Interviewer: The target is the CRISPR system Cms protein Csm2 from Thermococcus: MSYGGNRNVGDKNRHQHTAPSEEEVFRKFDNLQFWELQSVIKNNEAINRAYWKIRDRFSKFPEWDEKEMLRNAAIVAAKAVVDKIHTTQVRKIIEMAKDVHVKVSIIQEEKADLSNEIQANARKMMMLLAYTAGKNPNVSSLANSLQPILAWLLENPSKENFNRVYEFFEAIISYHRYFGGKE

The starting design is a 65-residue minibinder: MSYVDELIEILNNGSEEEAEIAWELLKEPLVEAFDSDDDDDEENQKIMKKILDAADDYLLRKAAQ

Backbone model:
């Protein structure tokens, strides 16, 4: 099968014949075995398949436990490497949240209301993602992953929710560098 | 005054039609700053922040009308 058939056993082998199966790659993500993934990051189809499997999970961000957060961050990061999103581009998006992160970390007053700052940050990140993905198709998967989470944060702008979102963003940056994202 | 600064001035102080045009024109320098391969370019990050801050203020003012 010369097109679309690479999912079948015995198809043309675009990967090393000893490469782990797509199911094995996803299992390593799902089990948080990230140190075993460096040898497979070059396998675009396995990474694209792993991303496809979690495509509906980003709208479920409030339901994520820590294991799912790390798993999803690692898959998003690996997808960004495959899509050739530069480390500086990932950082430019995610460091937009840094000013608000500093404020949340320093201002411990229970009555302090940072919802306006959190909402402005979410809107600005959503704008940046929309316009950059419109011009750069390789940014589309990252934008599609982050937009539902930012939309939820915009509607739920508490310090606690911001901290959960920021933790996910930091994990994406860390795994992107770990998986060999270009600087 | 830079081109971006001039567009932001129009965005803030122009007529409704002028502001719409200014915002449309600002999208190109925003994407150019994002796409820059120079990861040490603090100017690109400042340009992005300046444009997005102005755009957010503009869109909120427009929604309040």
């Amino acid at each position: 099968m010369s097109y679309g058939g690479n999912r079948n056993v015995g198809d043309k082998n675009r990967h090393q014949h000893t490469a782990p199966s797509e199911e094995e790659v996803f299992r390593k993500f799902d089990n948080l075995q990230f140190w075993e993934l460096q040898s497979v990051i070059k396998n675009n189809e396995a990474i694209n398949r792993a991303y496809w499997k979690i495509r509906d999970r980003f709208s479920k961000f409030p339901e994520w436990d820590e294991k799912e957060m790390l798993r999803n961050a690692a898959i998003v990061a690996a997808k960004a490497v495959v899509d050739k999103i530069h480390t500086t581009q990932v950082r430019k998006i995610i460091e937009m949240a840094k000013d608000v992160h500093v404020k949340v970390s320093i201002i411990q007053e229970e009555k302090a209301d940072l919802s306006n700052e959190i909402q402005a940050n979410a809107r600005k990140m959503m704008m940046l993602l929309a316009y950059t993905a419109g011009k750069n198709p390789n940014v589309s998967s990252l934008a599609n992953s982050l937009q539902p989470i930012l939309a939820w944060l915009l509607e739920n702008p508490s310090k606690e929710n911001f901290n959960r979102v920021y933790e996910f963003f930091e994990a994406i940056i860390s795994y992107h560098r770990y998986f060999g994202g270009k600087e | 005054m830079s081109y971006v600064d001039e567009l932001i001035e129009i965005l803030n102080n122009g007529s409704e039609e002028e502001a719409e045009i200014a915002w449309e024109l600002l999208k190109e320098p925003l994407v150019e700053a994002f796409d820059s391969d120079d990861d040490d370019d603090e100017e690109n990050q400042k340009i992005m922040k300046k444009i997005l801050d102005a755009a957010d203020d503009y869109l909120l003012r427009k929604a309040a009308q």

Where do they meet?

Designer: The binder's second and third helices lie against a mostly helical site. There the target offers nonpolar surface, including M96, L128 and Y131, alongside positively charged K92, R123, K124 and K135. All the structures are computed, and every effect on binding is predicted from them rather than measured. Each candidate is compared with the template, meaning the best design so far.

Interviewer: Is binding preserved with A33L and D56E?

Designer: No, it's predicted to be greatly reduced. Binder position 33 keeps its backbone hydrogen bond to target K92. The longer E56 retains the salt bridge to target R123 but rests against A120 instead of K124. Either substitution could be responsible.

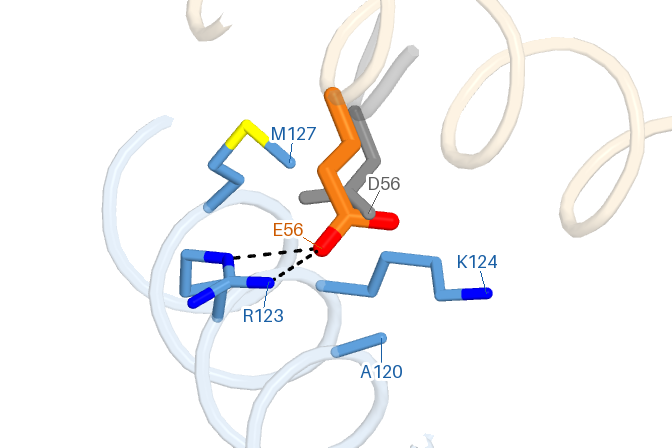
D56E near target A120, R123, K124 and M127, with the old side chain gray, the new one orange and target residues blue. Each close-up shows one of several predicted models, with close polar atoms joined by dashes; only those that persist from model to model count as bonds in the text.

Interviewer: With D56S alone, is binding tightened or loosened?

Designer: Loosened considerably, by the look of the prediction. Serine still touches target K124, but the salt bridge to R123 becomes a hydrogen bond. Binder W23 and L59 gain contact with target M127 without making up for it, which suggests the negative charge matters.

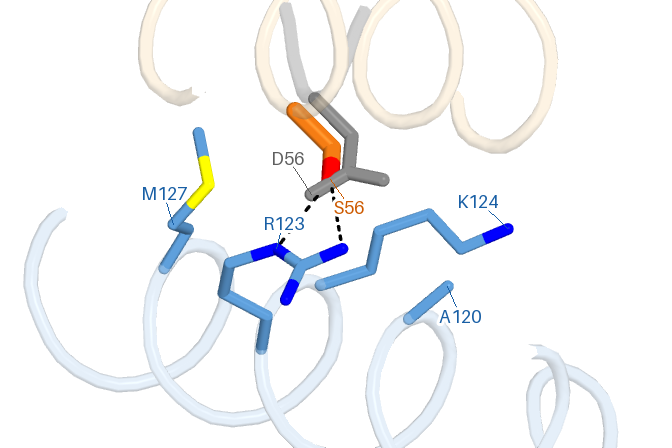
D56S beside target A120, R123, K124 and M127.

Interviewer: Does N44D with K49R weaken binding?

Designer: No, it's predicted to strengthen it, and both enter the template. Position 44, on the binder's third helix, goes from having no steady partner to a salt bridge with target K92. Position 49 trades its salt bridge with target D99 for a hydrogen bond to the E95 backbone. The new charge pair is a plausible reason, though the effects aren't separated.

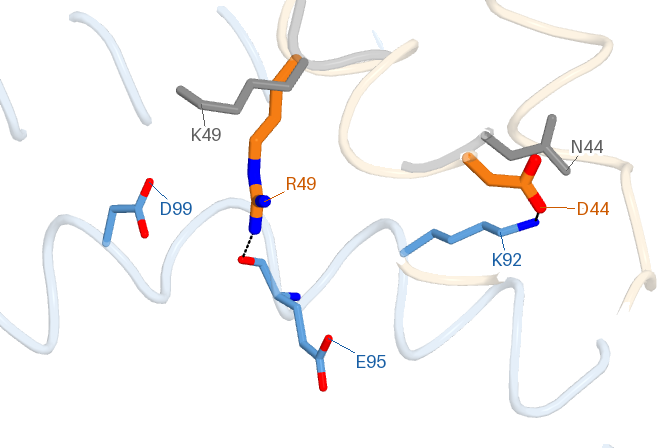
N44D and K49R with target K92, E95 and D99.

Interviewer: Predict the effect of D53S on complex formation.

Designer: It's predicted to be disfavoured. On the third helix, the salt bridge to target K124 gives way to a hydrogen bond, which the short serine may make less effectively.

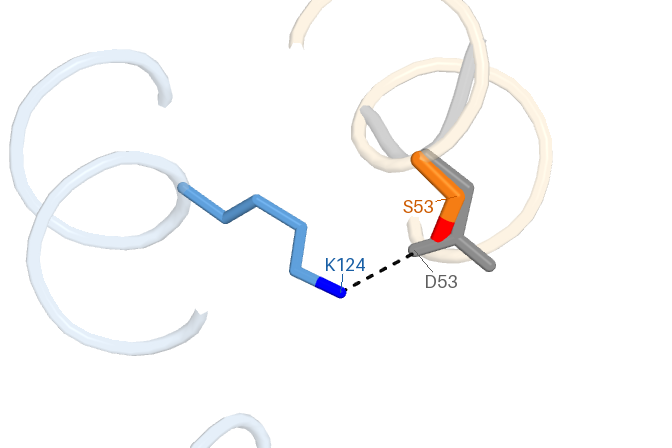
D53S beside target K124.

Interviewer: Do K27F and M48D strengthen or weaken the complex?

Designer: They weaken it sharply in the prediction, and the binder can't be placed reliably. In the template, K27 lies against target Y131, and M48 against target K92 and L128. Putting a carboxylate beside that leucine is probably costly, but K27F may contribute.

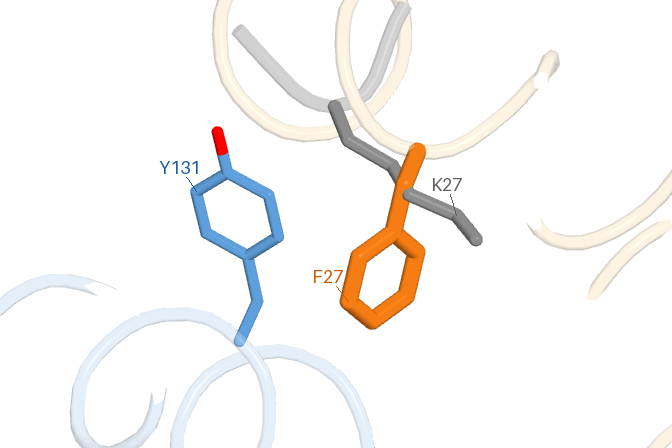
K27F beside target Y131.

Interviewer: Does W23F help or hurt?

Designer: It's predicted to help, so F23 joins the template. Tryptophan on the second helix rests against target Y131, whereas the smaller phenylalanine only grazes it. The contacts don't explain the gain.

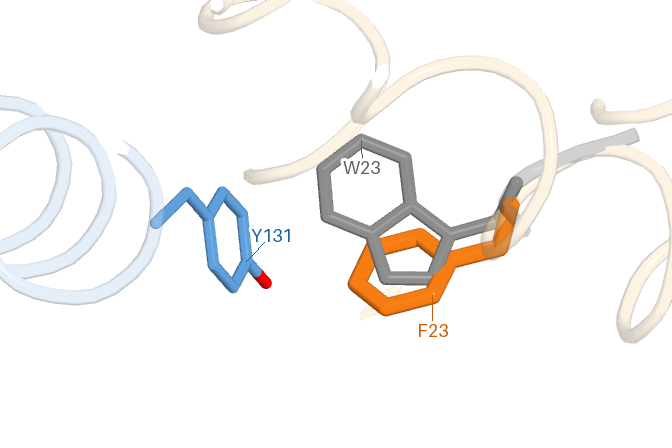
W23F beside target Y131.

Interviewer: Is binding preserved with D35L and S36Q?

Designer: No, predicted binding falls steeply, with no dependable arrangement of the complex. Where the binder's second helix runs into a loop, D35 hydrogen-bonds to target Q89 and N136, and the S36 backbone to target K92. Leucine's side chain can't form hydrogen bonds, which may be part of the loss.

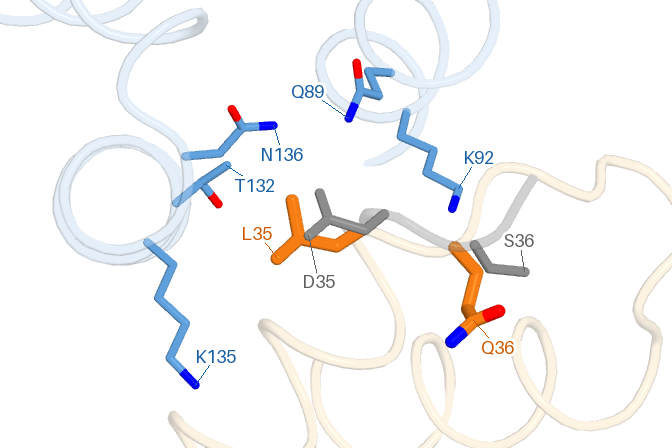
D35L and S36Q with target Q89, K92, T132, K135 and N136.

Interviewer: With F34W and Q45Y, is binding tightened or loosened?

Designer: Loosened, as modelled. Tryptophan keeps most of F34's contacts, adding target K92 and L128 but losing I93. Tyrosine lies against target K92 and E95 without Q45's hydrogen bond to E95. The larger rings may fit less well, though neither can be singled out.

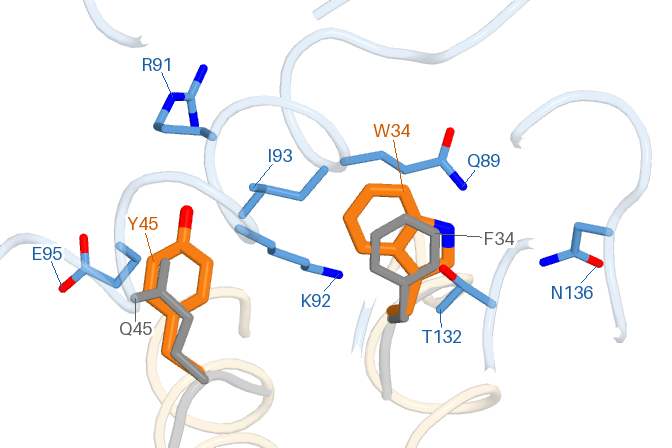
F34W and Q45Y among target residues including Q89, K92, I93, E95 and T132.

Interviewer: Does going back with R49K weaken binding?

Designer: No, predicted binding looks unaffected, and the template keeps arginine. Here R49 only brushes target E95, M96 and D99, and lysine just brushes D99, so there seems little to lose.

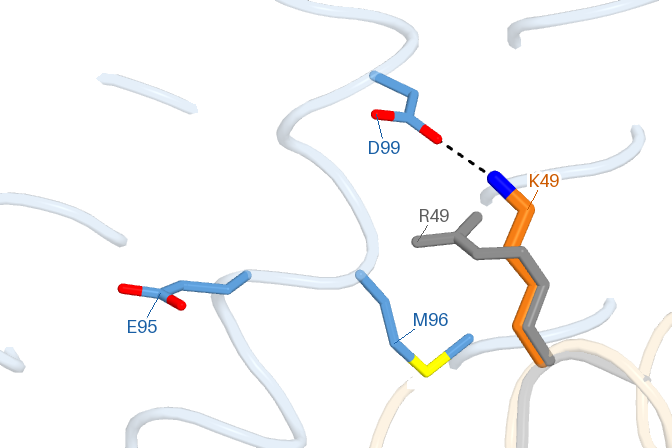
R49K near target E95, M96 and D99.

Interviewer: What should D53N do to complex formation?

Designer: It's predicted to leave it about the same, and D53 stays. Like serine, asparagine replaces the salt bridge to target K124 with a hydrogen bond. Charge therefore seems dispensable here, perhaps because asparagine keeps aspartate's reach.

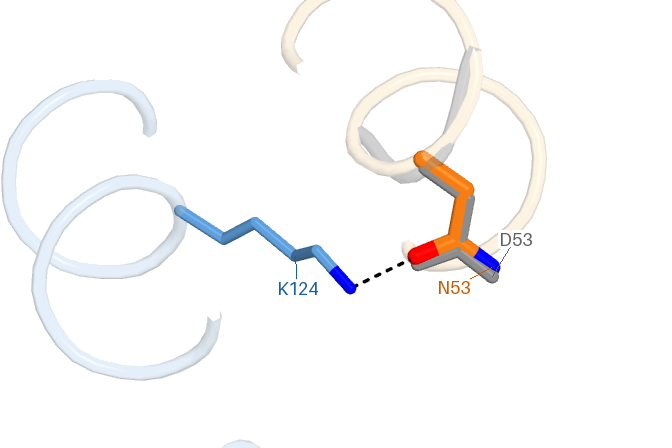
D53N beside target K124.

Interviewer: Do K27N and V31D strengthen or weaken the complex?

Designer: They're expected to weaken it severely, leaving the binder's position uncertain. On the template's second helix, K27 meets target Y131, while V31 sits against target T132 and K135. Burying a charge in valine's place could be costly, as could shortening the side chain at 27.

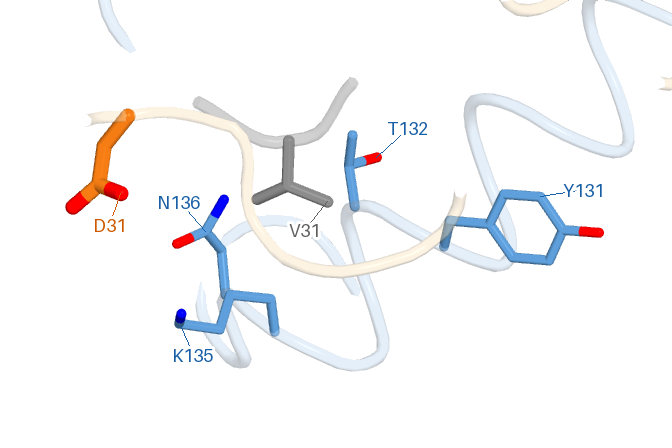
V31D laid onto the earlier design's pose, with target Y131, T132, K135 and N136.

Interviewer: Does D41Y with D56W help or hurt?

Designer: It hurts badly in the prediction. Y41 swaps a salt bridge with target R91 for packing and hydrogen bonds around R91 and E95. W56 touches target R123 but loses that salt bridge and the contacts with K124 and M127. Binder M48 and L60 also lose target L128 and R123 respectively, so the added bulk may unsettle the third helix.

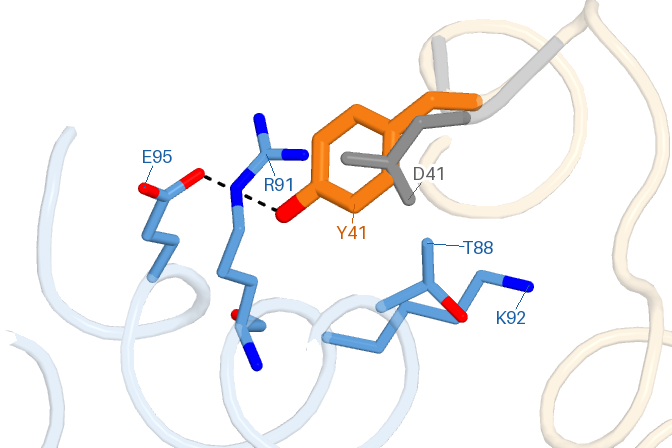
D41Y with target T88, R91, K92 and E95.

Interviewer: Is binding preserved in the D56L variant?

Designer: No, it's predicted to be reduced. Leucine nestles against target A120, R123, K124 and M127, but can't pair with the arginine's charge. Binder L59 gains target M127, while L60 loses R123. Nonpolar contact apparently doesn't replace what aspartate provides.

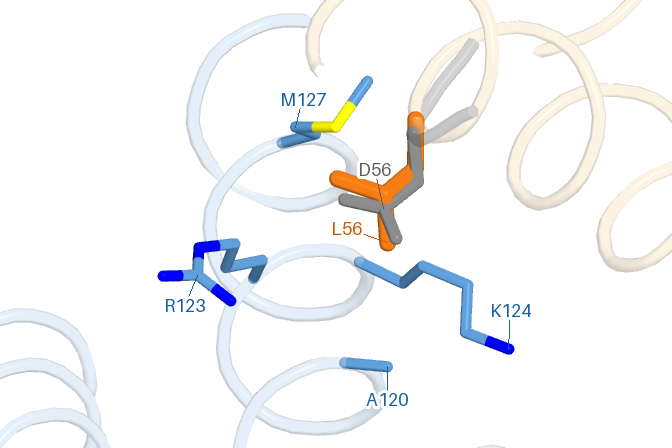
D56L with target A120, R123, K124 and M127.

Interviewer: With D41P, is binding tightened or loosened?

Designer: Seemingly neither, in the prediction, so the template stands. Proline has no steady target contact. Aspartate pairs with target R91 but also sits near negatively charged E95, so losing both an attraction and a repulsion may even out.

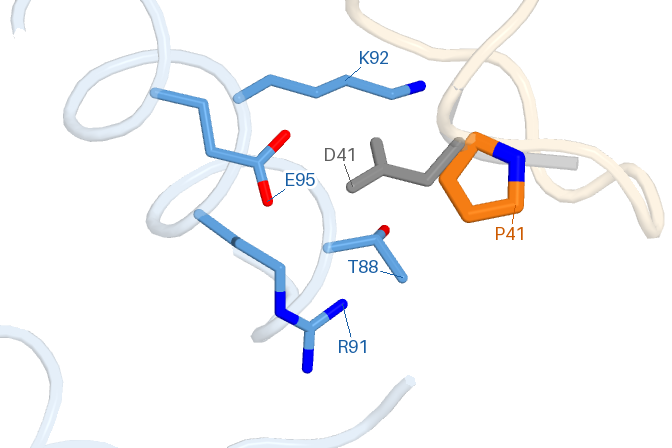
D41P near target T88, R91, K92 and E95.

Interviewer: Do F34G and R49N weaken binding?

Designer: Yes, the predicted loss is large. F34 fits among target Q89, I93, T132 and V139, whereas glycine only skims Q89 and K92. Binder position 49 makes marginal contact before and after. The missing ring is the likelier cause, though it isn't isolated.

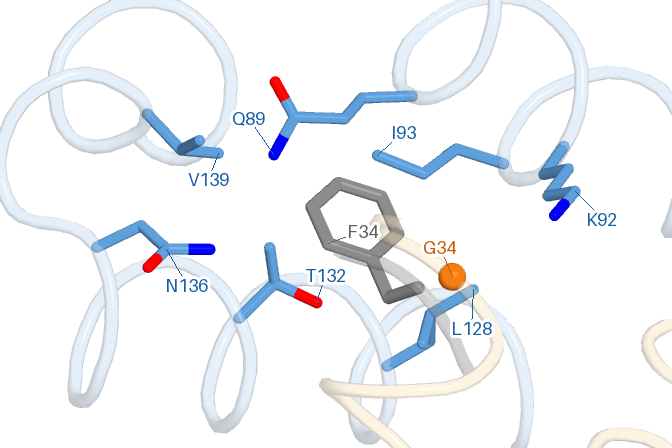
F34G among target residues including Q89, K92, I93, T132 and V139.

Interviewer: Predict the effect of N12D on complex formation.

Designer: It's expected to be essentially unaffected, and the substitution isn't kept. On the binder's first helix, neither side chain makes lasting contact with the target.

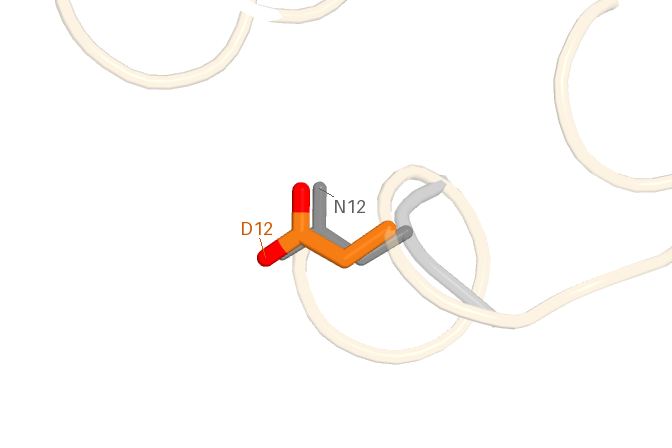
N12D, with no target residue close enough to be drawn.

Interviewer: Do D35N and Q45M strengthen or weaken the complex?

Designer: They're predicted to strengthen it, and both enter the template. N35 keeps the hydrogen bonds to target Q89 and N136. M45 gives up a hydrogen bond to target E95 and lies along K92, E95 and M96. Flexible, nonpolar methionine may suit that surface, but removing the charge at 35 could matter too.

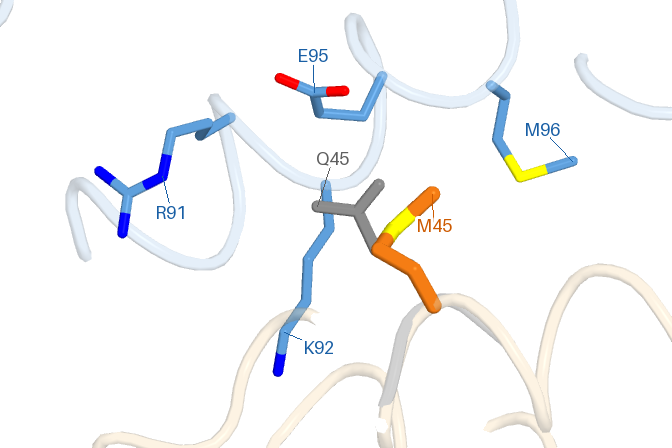
Q45M with target R91, K92, E95 and M96.

Interviewer: Does D37E with D53S help or hurt?

Designer: Neither, as predicted, so the template is unchanged. Binder loop position 37 goes from grazing target H86, T88 and E183 to grazing only H86. S53 again hydrogen-bonds to target K124 in place of the salt bridge. The contacts don't show why serine is tolerated here but unfavourable alone in an earlier template.

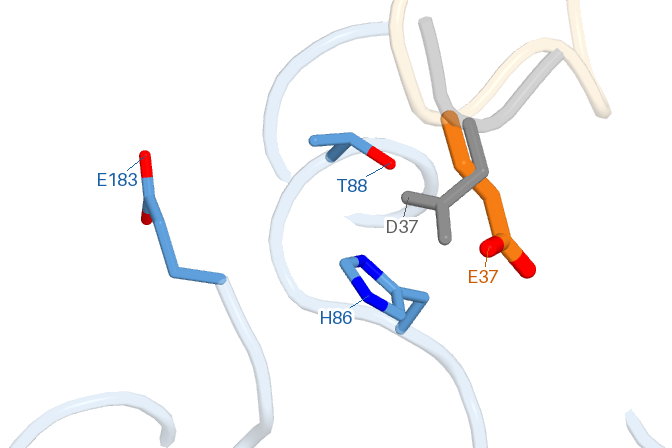
D37E near target H86, T88 and E183.

Interviewer: Which design comes out best overall?

Designer: The one carrying W23F, D35N, N44D, Q45M and K49R, predicted to bind far better than the start, with a confidently modelled interface: MSYVDELIEILNNGSEEEAEIAFELLKEPLVEAFNSDDDDDEEDMKIMRKILDAADDYLLRKAAQ

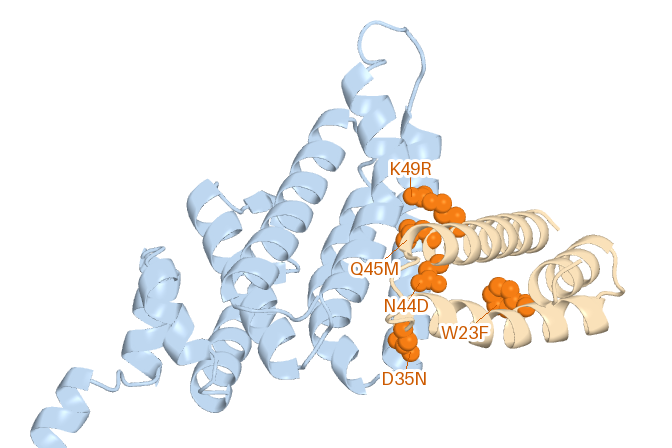
The whole final complex, with the target pale blue, the binder pale orange and side chains that differ from the start as orange spheres.

Interviewer: What does this target want from a binder?

Designer: The predictions favour a nonpolar core. Binder F34 fits against target I93, T132 and V139, while binder L30, V31, M48 and L52 cover the surface around target M96, L128 and Y131. Phenylalanine is preferred to tryptophan at binder position 23.

Around that core, they favour aspartate at 56 facing target R123, a hydrogen-bonding side chain at 35 for target Q89 and N136, and aspartate or asparagine at 53 for target K124. Target K92 takes backbone hydrogen bonds from binder 33, 34 and 36, with D44 and M45 alongside, each favoured as part of a pair of substitutions. Binder 49 accepts lysine or arginine, and 41 can do without its salt bridge.

The predictions argue against replacing D56. With less certainty, since these substitutions come in pairs, they also argue against acids at 31 or 48, leucine at 35, and either removing or enlarging the ring at 34.